Side-chain replacements in a minibinder against a Eubacteriales DUF2007 protein

The target was a DUF2007 domain-containing protein from Eubacteriales: MERKVVKIYSAESSIQAEMILDTLGGNQIPAYKKDVGSSGIMNVYGTNSLGGEEIYVAEEDAEQALEVLGGMGL

The starting design was an 85-residue minibinder: SPEERRLRAEIAAVRKGLKRWRAFNARARKLKAETEAAYVAHGRGDSPEARDDARKIQLYHNIIVITARLIRKYERILADLLAQQ

The site was largely helical. One stretch of the target presented the acids Glu18 and Asp22 alongside Ile15, Met19, Thr23, Gly26 and Asn27. Another ran from Glu67 and Val68 through Gly70, Gly71 and Met72 into a loop at Gly73 and Leu74. The binder laid two helices across this surface. All structures and binding effects described here were computed rather than measured. Each step was made on the best design so far, called the template, and compared with it.

Step 1. With L59Q and L70P applied together, predicted binding was reduced. In the binder's second helix, Leu59 had rested against target Glu67 and Val68, and Leu70 against target Glu18, Met19 and Asp22. The variant could not be placed reliably on the target. Proline may have disrupted the helix and glutamine weakened a nonpolar contact, but their effects could not be separated. Neither was kept.

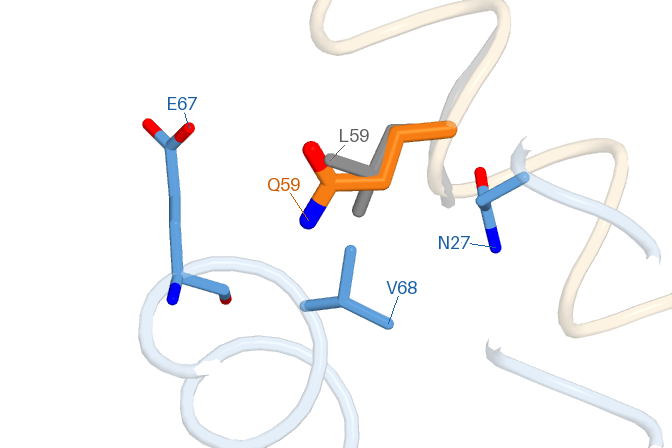
L59Q is shown near target Asn27, Glu67 and Val68, with the old side chain gray, the new one orange and target residues blue. Only one of the repeated predictions is pictured each time, with dashes for its possible hydrogen bonds; only those that persist from model to model count as bonds in the text.

Step 2. Set against the template, the Y60T variant was inferior in modelled binding and was dropped. Tyr60, in the binder's second helix, had lain over target Gly71. Glycine leaves the backbone exposed to a broad ring, and threonine was probably too short to cover it, although the variant's position remained uncertain.

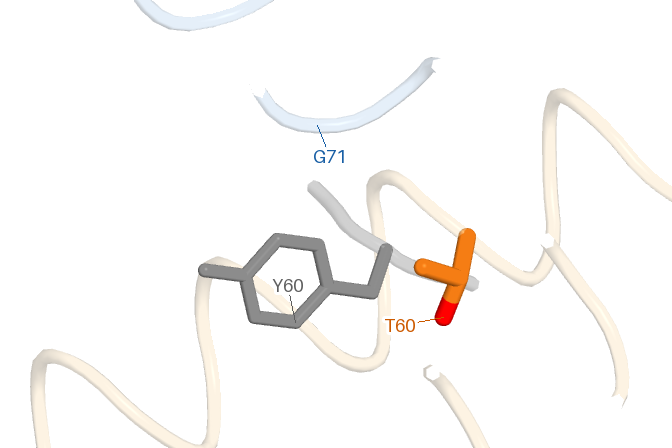
Y60T is shown beside target Gly71.

Step 3. With I77W, predicted binding worsened, and the template stood. Ile77, late in the binder's second helix, had contacted target Tyr45. No dependable arrangement emerged for the variant, so crowding by the larger indole ring was only a plausible explanation.

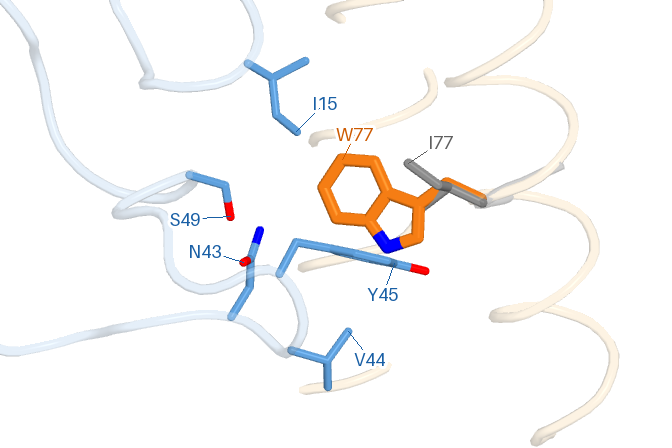
I77W is laid onto the earlier design's pose, near target Ile15, Asn43, Val44, Tyr45 and Ser49.

Step 4. Y74F was evaluated for its effect on binding, and the prediction was unfavorable. Tyr74, in the binder's second helix, had touched target Ile15 and Glu18 and formed a hydrogen bond to the latter. Phenylalanine lacks only the hydroxyl, which suggested that this bond mattered, though the variant's contacts could not be established. Tyrosine stayed.

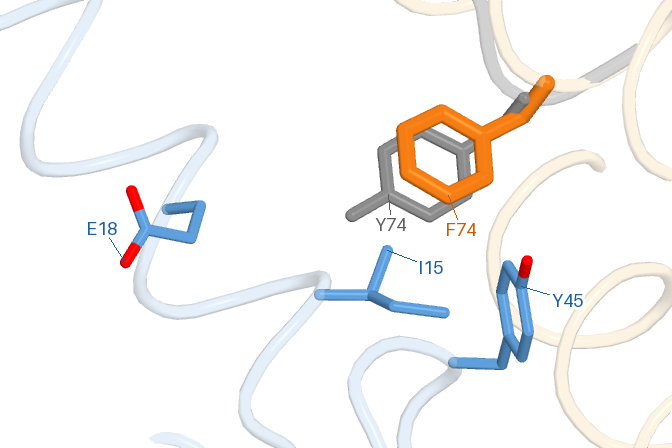
Y74F is shown with target Ile15, Glu18 and Tyr45.

Step 5. Between L31E and the template, the computed advantage went to the template. Leu31, in the binder's first helix, had covered target Gly71. The variant had no well-defined placement, perhaps because a carboxylate there would lose water without gaining a compensating charge.

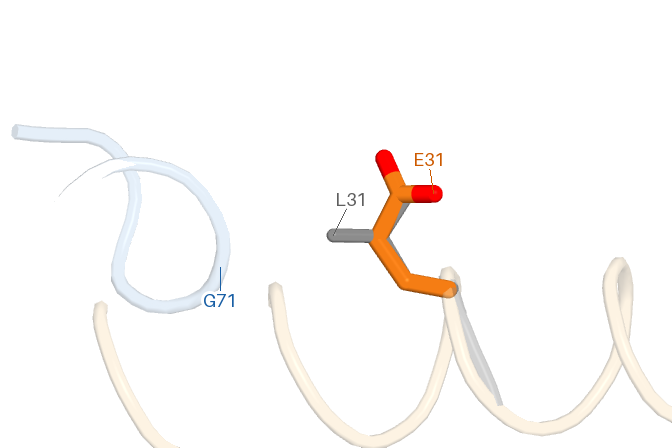
L31E is laid onto the earlier design's pose beside target Gly71.

Step 6. The predicted affinity conferred by I66R exceeded that of the template. Ile66, in the binder's second helix, had leaned on target Asp22 and Thr23. Arginine formed a salt bridge with Asp22, kept Thr23 and reached target Gly26. Elsewhere, binder Arg27 gained contact with target Met72 and binder Ile63 with target Val68, while binder Glu10 and Ile77 lost their packing against target Asn43 and Tyr45, respectively. A polar side chain probably suited this acidic neighborhood better than a branched hydrocarbon. The variant became the template.

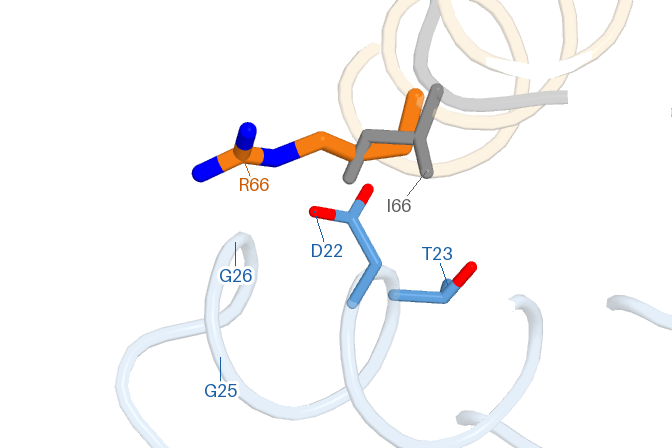
I66R is shown with target Asp22, Thr23, Gly25 and Gly26.

Step 7. With R55E applied, expected binding was greatly reduced, and the replacement was rejected. Arg55, in the binder's second helix, had formed a salt bridge with target Glu67. Reversing the charge presumably turned attraction into repulsion, although no trustworthy model of that complex resulted.

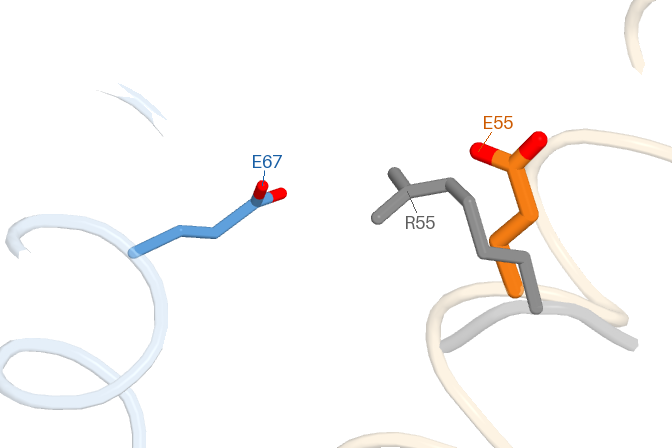
R55E is shown beside target Glu67.

Step 8. The I63F variant was far inferior to the template in predicted binding. Ile63, in the binder's second helix, had joined both stretches of the site, touching target Thr23, Val68, Gly71 and Met72. The variant's orientation was unresolved, but a rigid ring was probably too large for so enclosed a position. Isoleucine was retained.

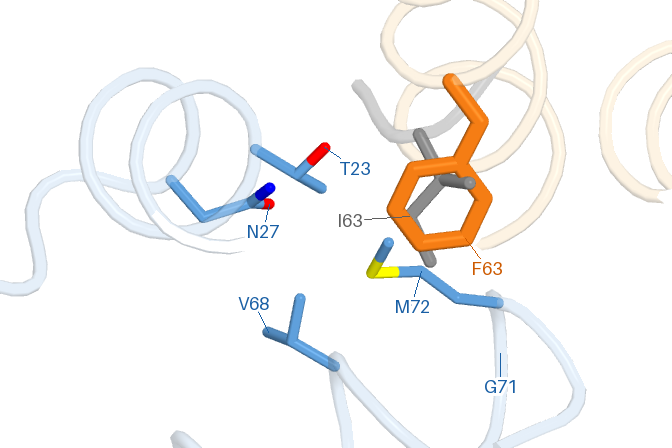
I63F is shown among target Thr23, Asn27, Val68, Gly71 and Met72.

Step 9. With L59M, modelled binding improved, and the replacement entered the template. Methionine met the same target residues as leucine, Glu67 and Val68, so the contacts alone did not explain the gain. Its flexible, unbranched chain may have fitted them more closely.

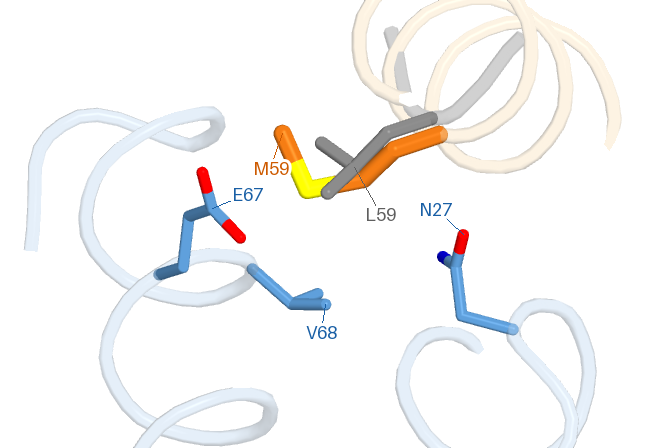
L59M is shown with target Asn27, Glu67 and Val68.

Step 10. M59H was evaluated next, and the binding prediction was strongly unfavorable. Binder Met59 had lain along target Glu67 and Val68, whereas the histidine variant could not be positioned with confidence. A stiff, polar ring was apparently a poor substitute for a pliable nonpolar chain. Methionine stayed.

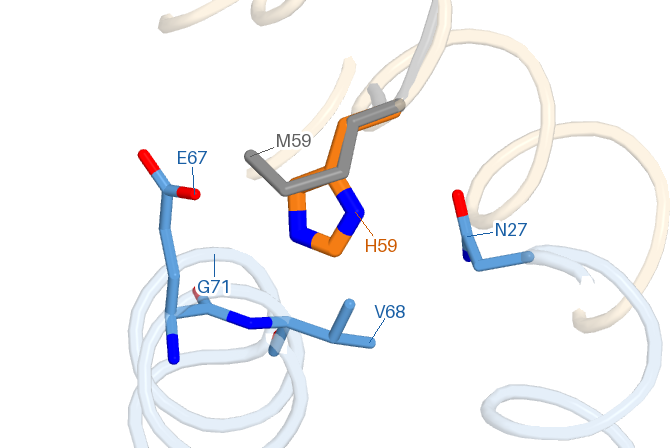
M59H is laid onto the earlier design's pose, near target Asn27, Glu67, Val68 and Gly71.

Step 11. K16R against the template was a predicted tie, and lysine was kept. Lys16, in the binder's first helix, had formed a salt bridge with target Glu12 in the starting design but by now only grazed it. Arginine found no lasting partner, consistent with a conservative change at the margin of the interface.

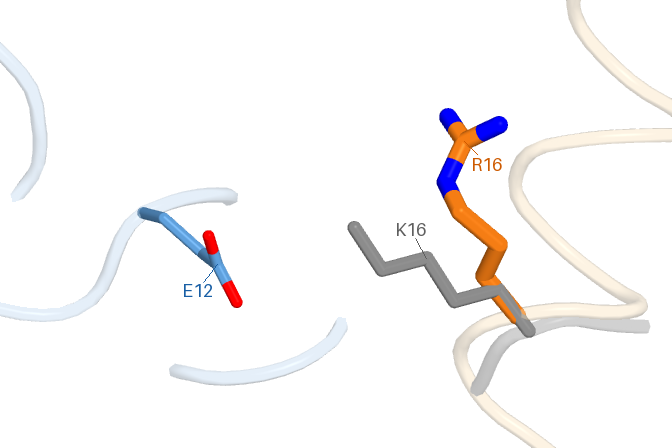
K16R is shown near target Glu12.

Step 12. The computed affinity conferred by V14N trailed far behind that of the template, which was retained. Val14, in the binder's first helix, had only brushed target Ile15, and asparagine made no persistent contact. This did not account for so large a loss. Asparagine may instead have unsettled the binder's own helix or core.

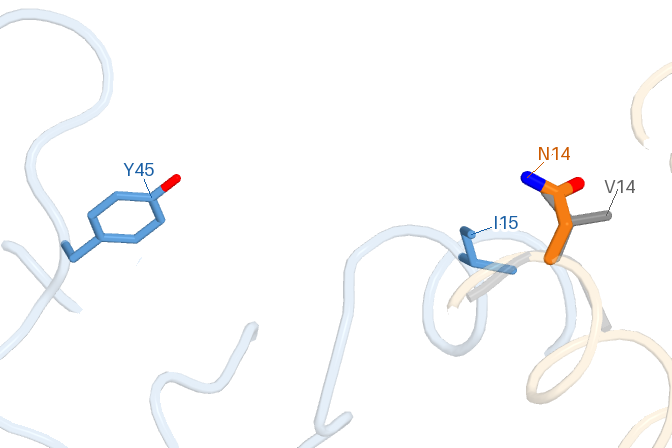
V14N is shown with target Ile15 and Tyr45.

Step 13. With N62Q and R66K applied together, predicted binding was sharply reduced. Asn62, in the binder's second helix, had hydrogen-bonded to the target's Gly26 backbone and Asn27. Binder Arg66 had paired with target Asp22 and touched Thr23 and Gly26. The variant gave no reliable complex. The longer glutamine may have misaligned the hydrogen bonds, or lysine may have fitted less well, but neither replacement was tested alone. Both were dropped.

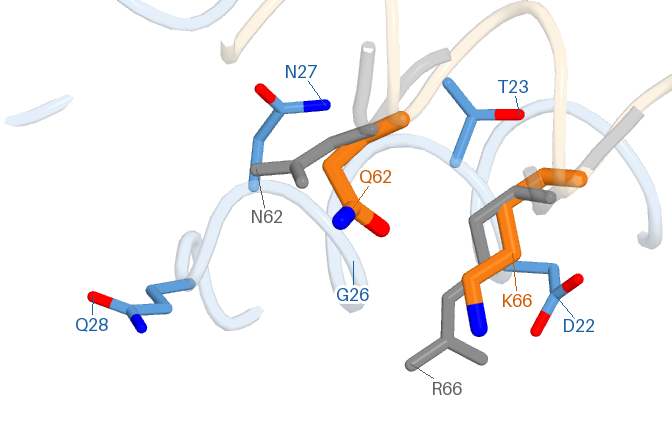
N62Q and R66K are shown with target Asp22, Thr23, Gly26, Asn27 and Gln28.

Step 14. Set against the template, the W21G variant was superior in modelled binding and was carried forward. Trp21, in the binder's first helix, had pressed against target Ile15 and Met19, whereas glycine scarcely reached Met19. However, binder Phe24 gained contact with target Gln16, and binder Ala28 formed a backbone-to-backbone hydrogen bond with target Gly71. Removing the bulky ring may have let the helix settle closer, outweighing glycine's usual cost to helix stability.

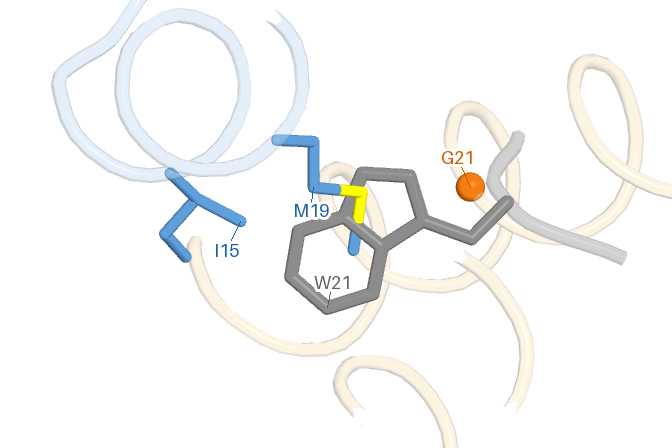
W21G is shown with target Ile15 and Met19.

Step 15. With R66D, predicted binding roughly held, and arginine remained in the template. Binder Arg66 had made a salt bridge to target Asp22, hydrogen-bonded to its backbone and touched target Gly26. Aspartate rested on target Thr23 and brought a like charge close to Asp22, while binder Tyr74 gained contact with target Met19. These contacts did not readily explain a tie. The result suggested that the salt bridge was dispensable here, and that step 6 may have owed more to polarity than to positive charge.

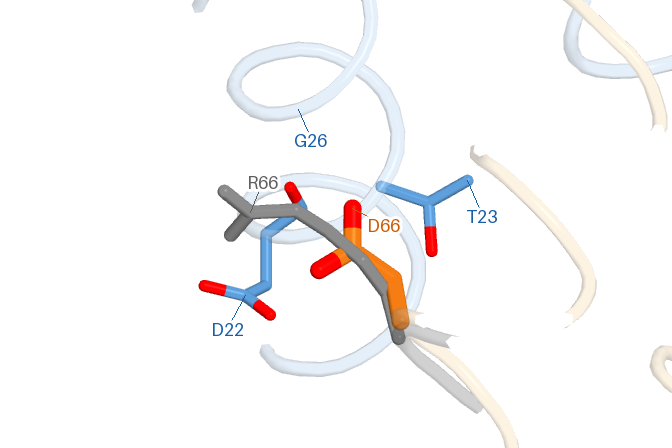
R66D is shown with target Asp22, Thr23 and Gly26.

Step 16. A13Q was evaluated for its effect on binding, and the prediction was neutral. Ala13, in the binder's first helix, had made glancing contact with target Ile15. Glutamine instead hydrogen-bonded to the backbone of target Ser49, a gain perhaps offset by the cost of immobilizing and dehydrating the side chain. It was not adopted.

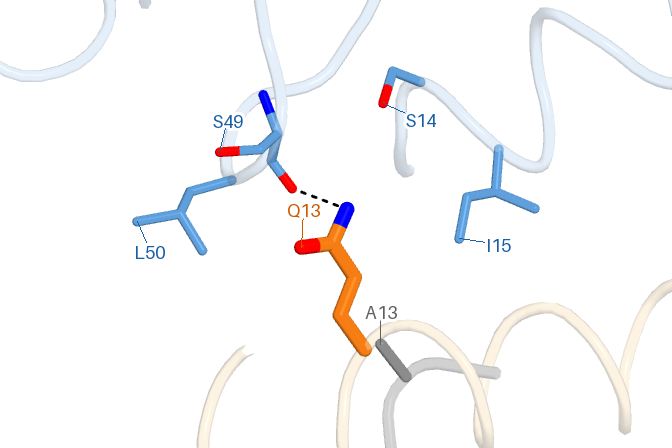
A13Q is shown with target Ser14, Ile15, Ser49 and Leu50.

Step 17. Between the F24Y and R27N double variant and the template, the predicted advantage went to the variant. In the binder's first helix, Tyr24 kept phenylalanine's contacts with target Met19, Met72 and Leu74 and turned the contact with target Gln16 into a hydrogen bond. Binder Asn27 kept arginine's contacts with target Met72 and Gly73 and added hydrogen bonds to the backbone of target Gly70 and Gly71. Binder Arg20 also gained contact with target Gln16. Adding polar bonds while preserving packing probably helped, though neither replacement could be credited alone. Both were kept.

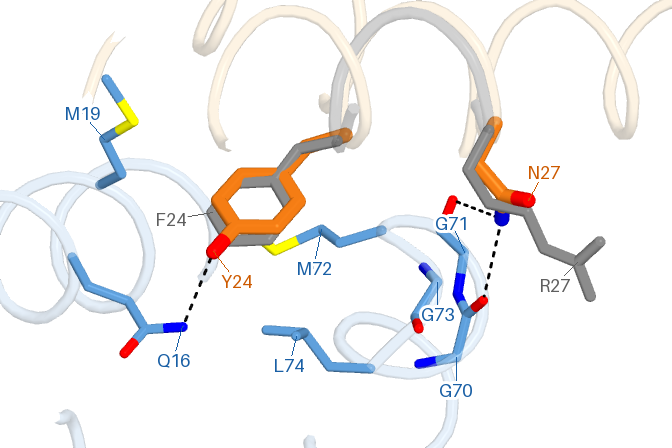
F24Y and R27N are shown with target Gln16, Met19 and Gly70 through Leu74.

The best design carried W21G, F24Y, R27N, L59M and I66R, and was predicted to bind far better than the starting design: SPEERRLRAEIAAVRKGLKRGRAYNANARKLKAETEAAYVAHGRGDSPEARDDARKIQMYHNIIVRTARLIRKYERILADLLAQQ

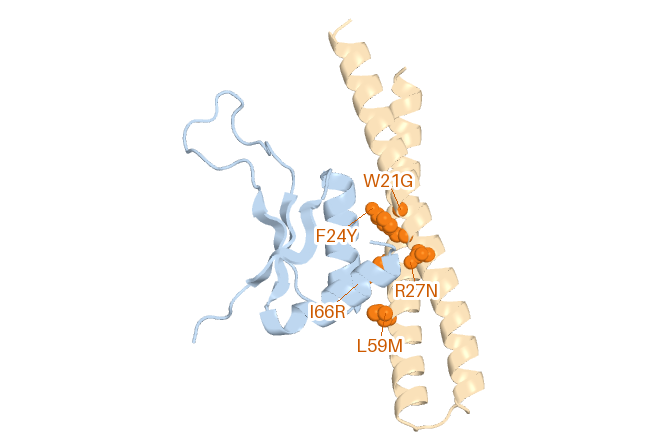
The whole final complex is shown with the target pale blue, the binder pale orange and the side chains that differ from the start as orange spheres.

Overall, the predictions favored a closely fitted nonpolar center. Binder Ile63 sat between the two stretches of the site, with flexible Met59 along target Glu67 and Val68, Leu70 over target Met19, and Leu31 and Tyr60 covering target Gly71. Around this center they favored matched polar groups: binder Arg55 opposite target Glu67, and binder Tyr74, with its hydroxyl, opposite target Glu18. The best model also paired binder Lys73 with Glu18 and drew hydrogen bonds from binder Tyr24, Asn27 and Asn62, the latter two reaching exposed target backbone. Binder position 21 did better with glycine than with tryptophan, and position 66 appeared to prefer a polar residue, with arginine and aspartate about equal.

The predictions disfavored acids at binder positions 31 and 55, rings in place of the aliphatic chains at 59, 63 and 77, a short side chain at 60 and asparagine at 14. Proline within the second helix was also suspect, although it was never tested alone.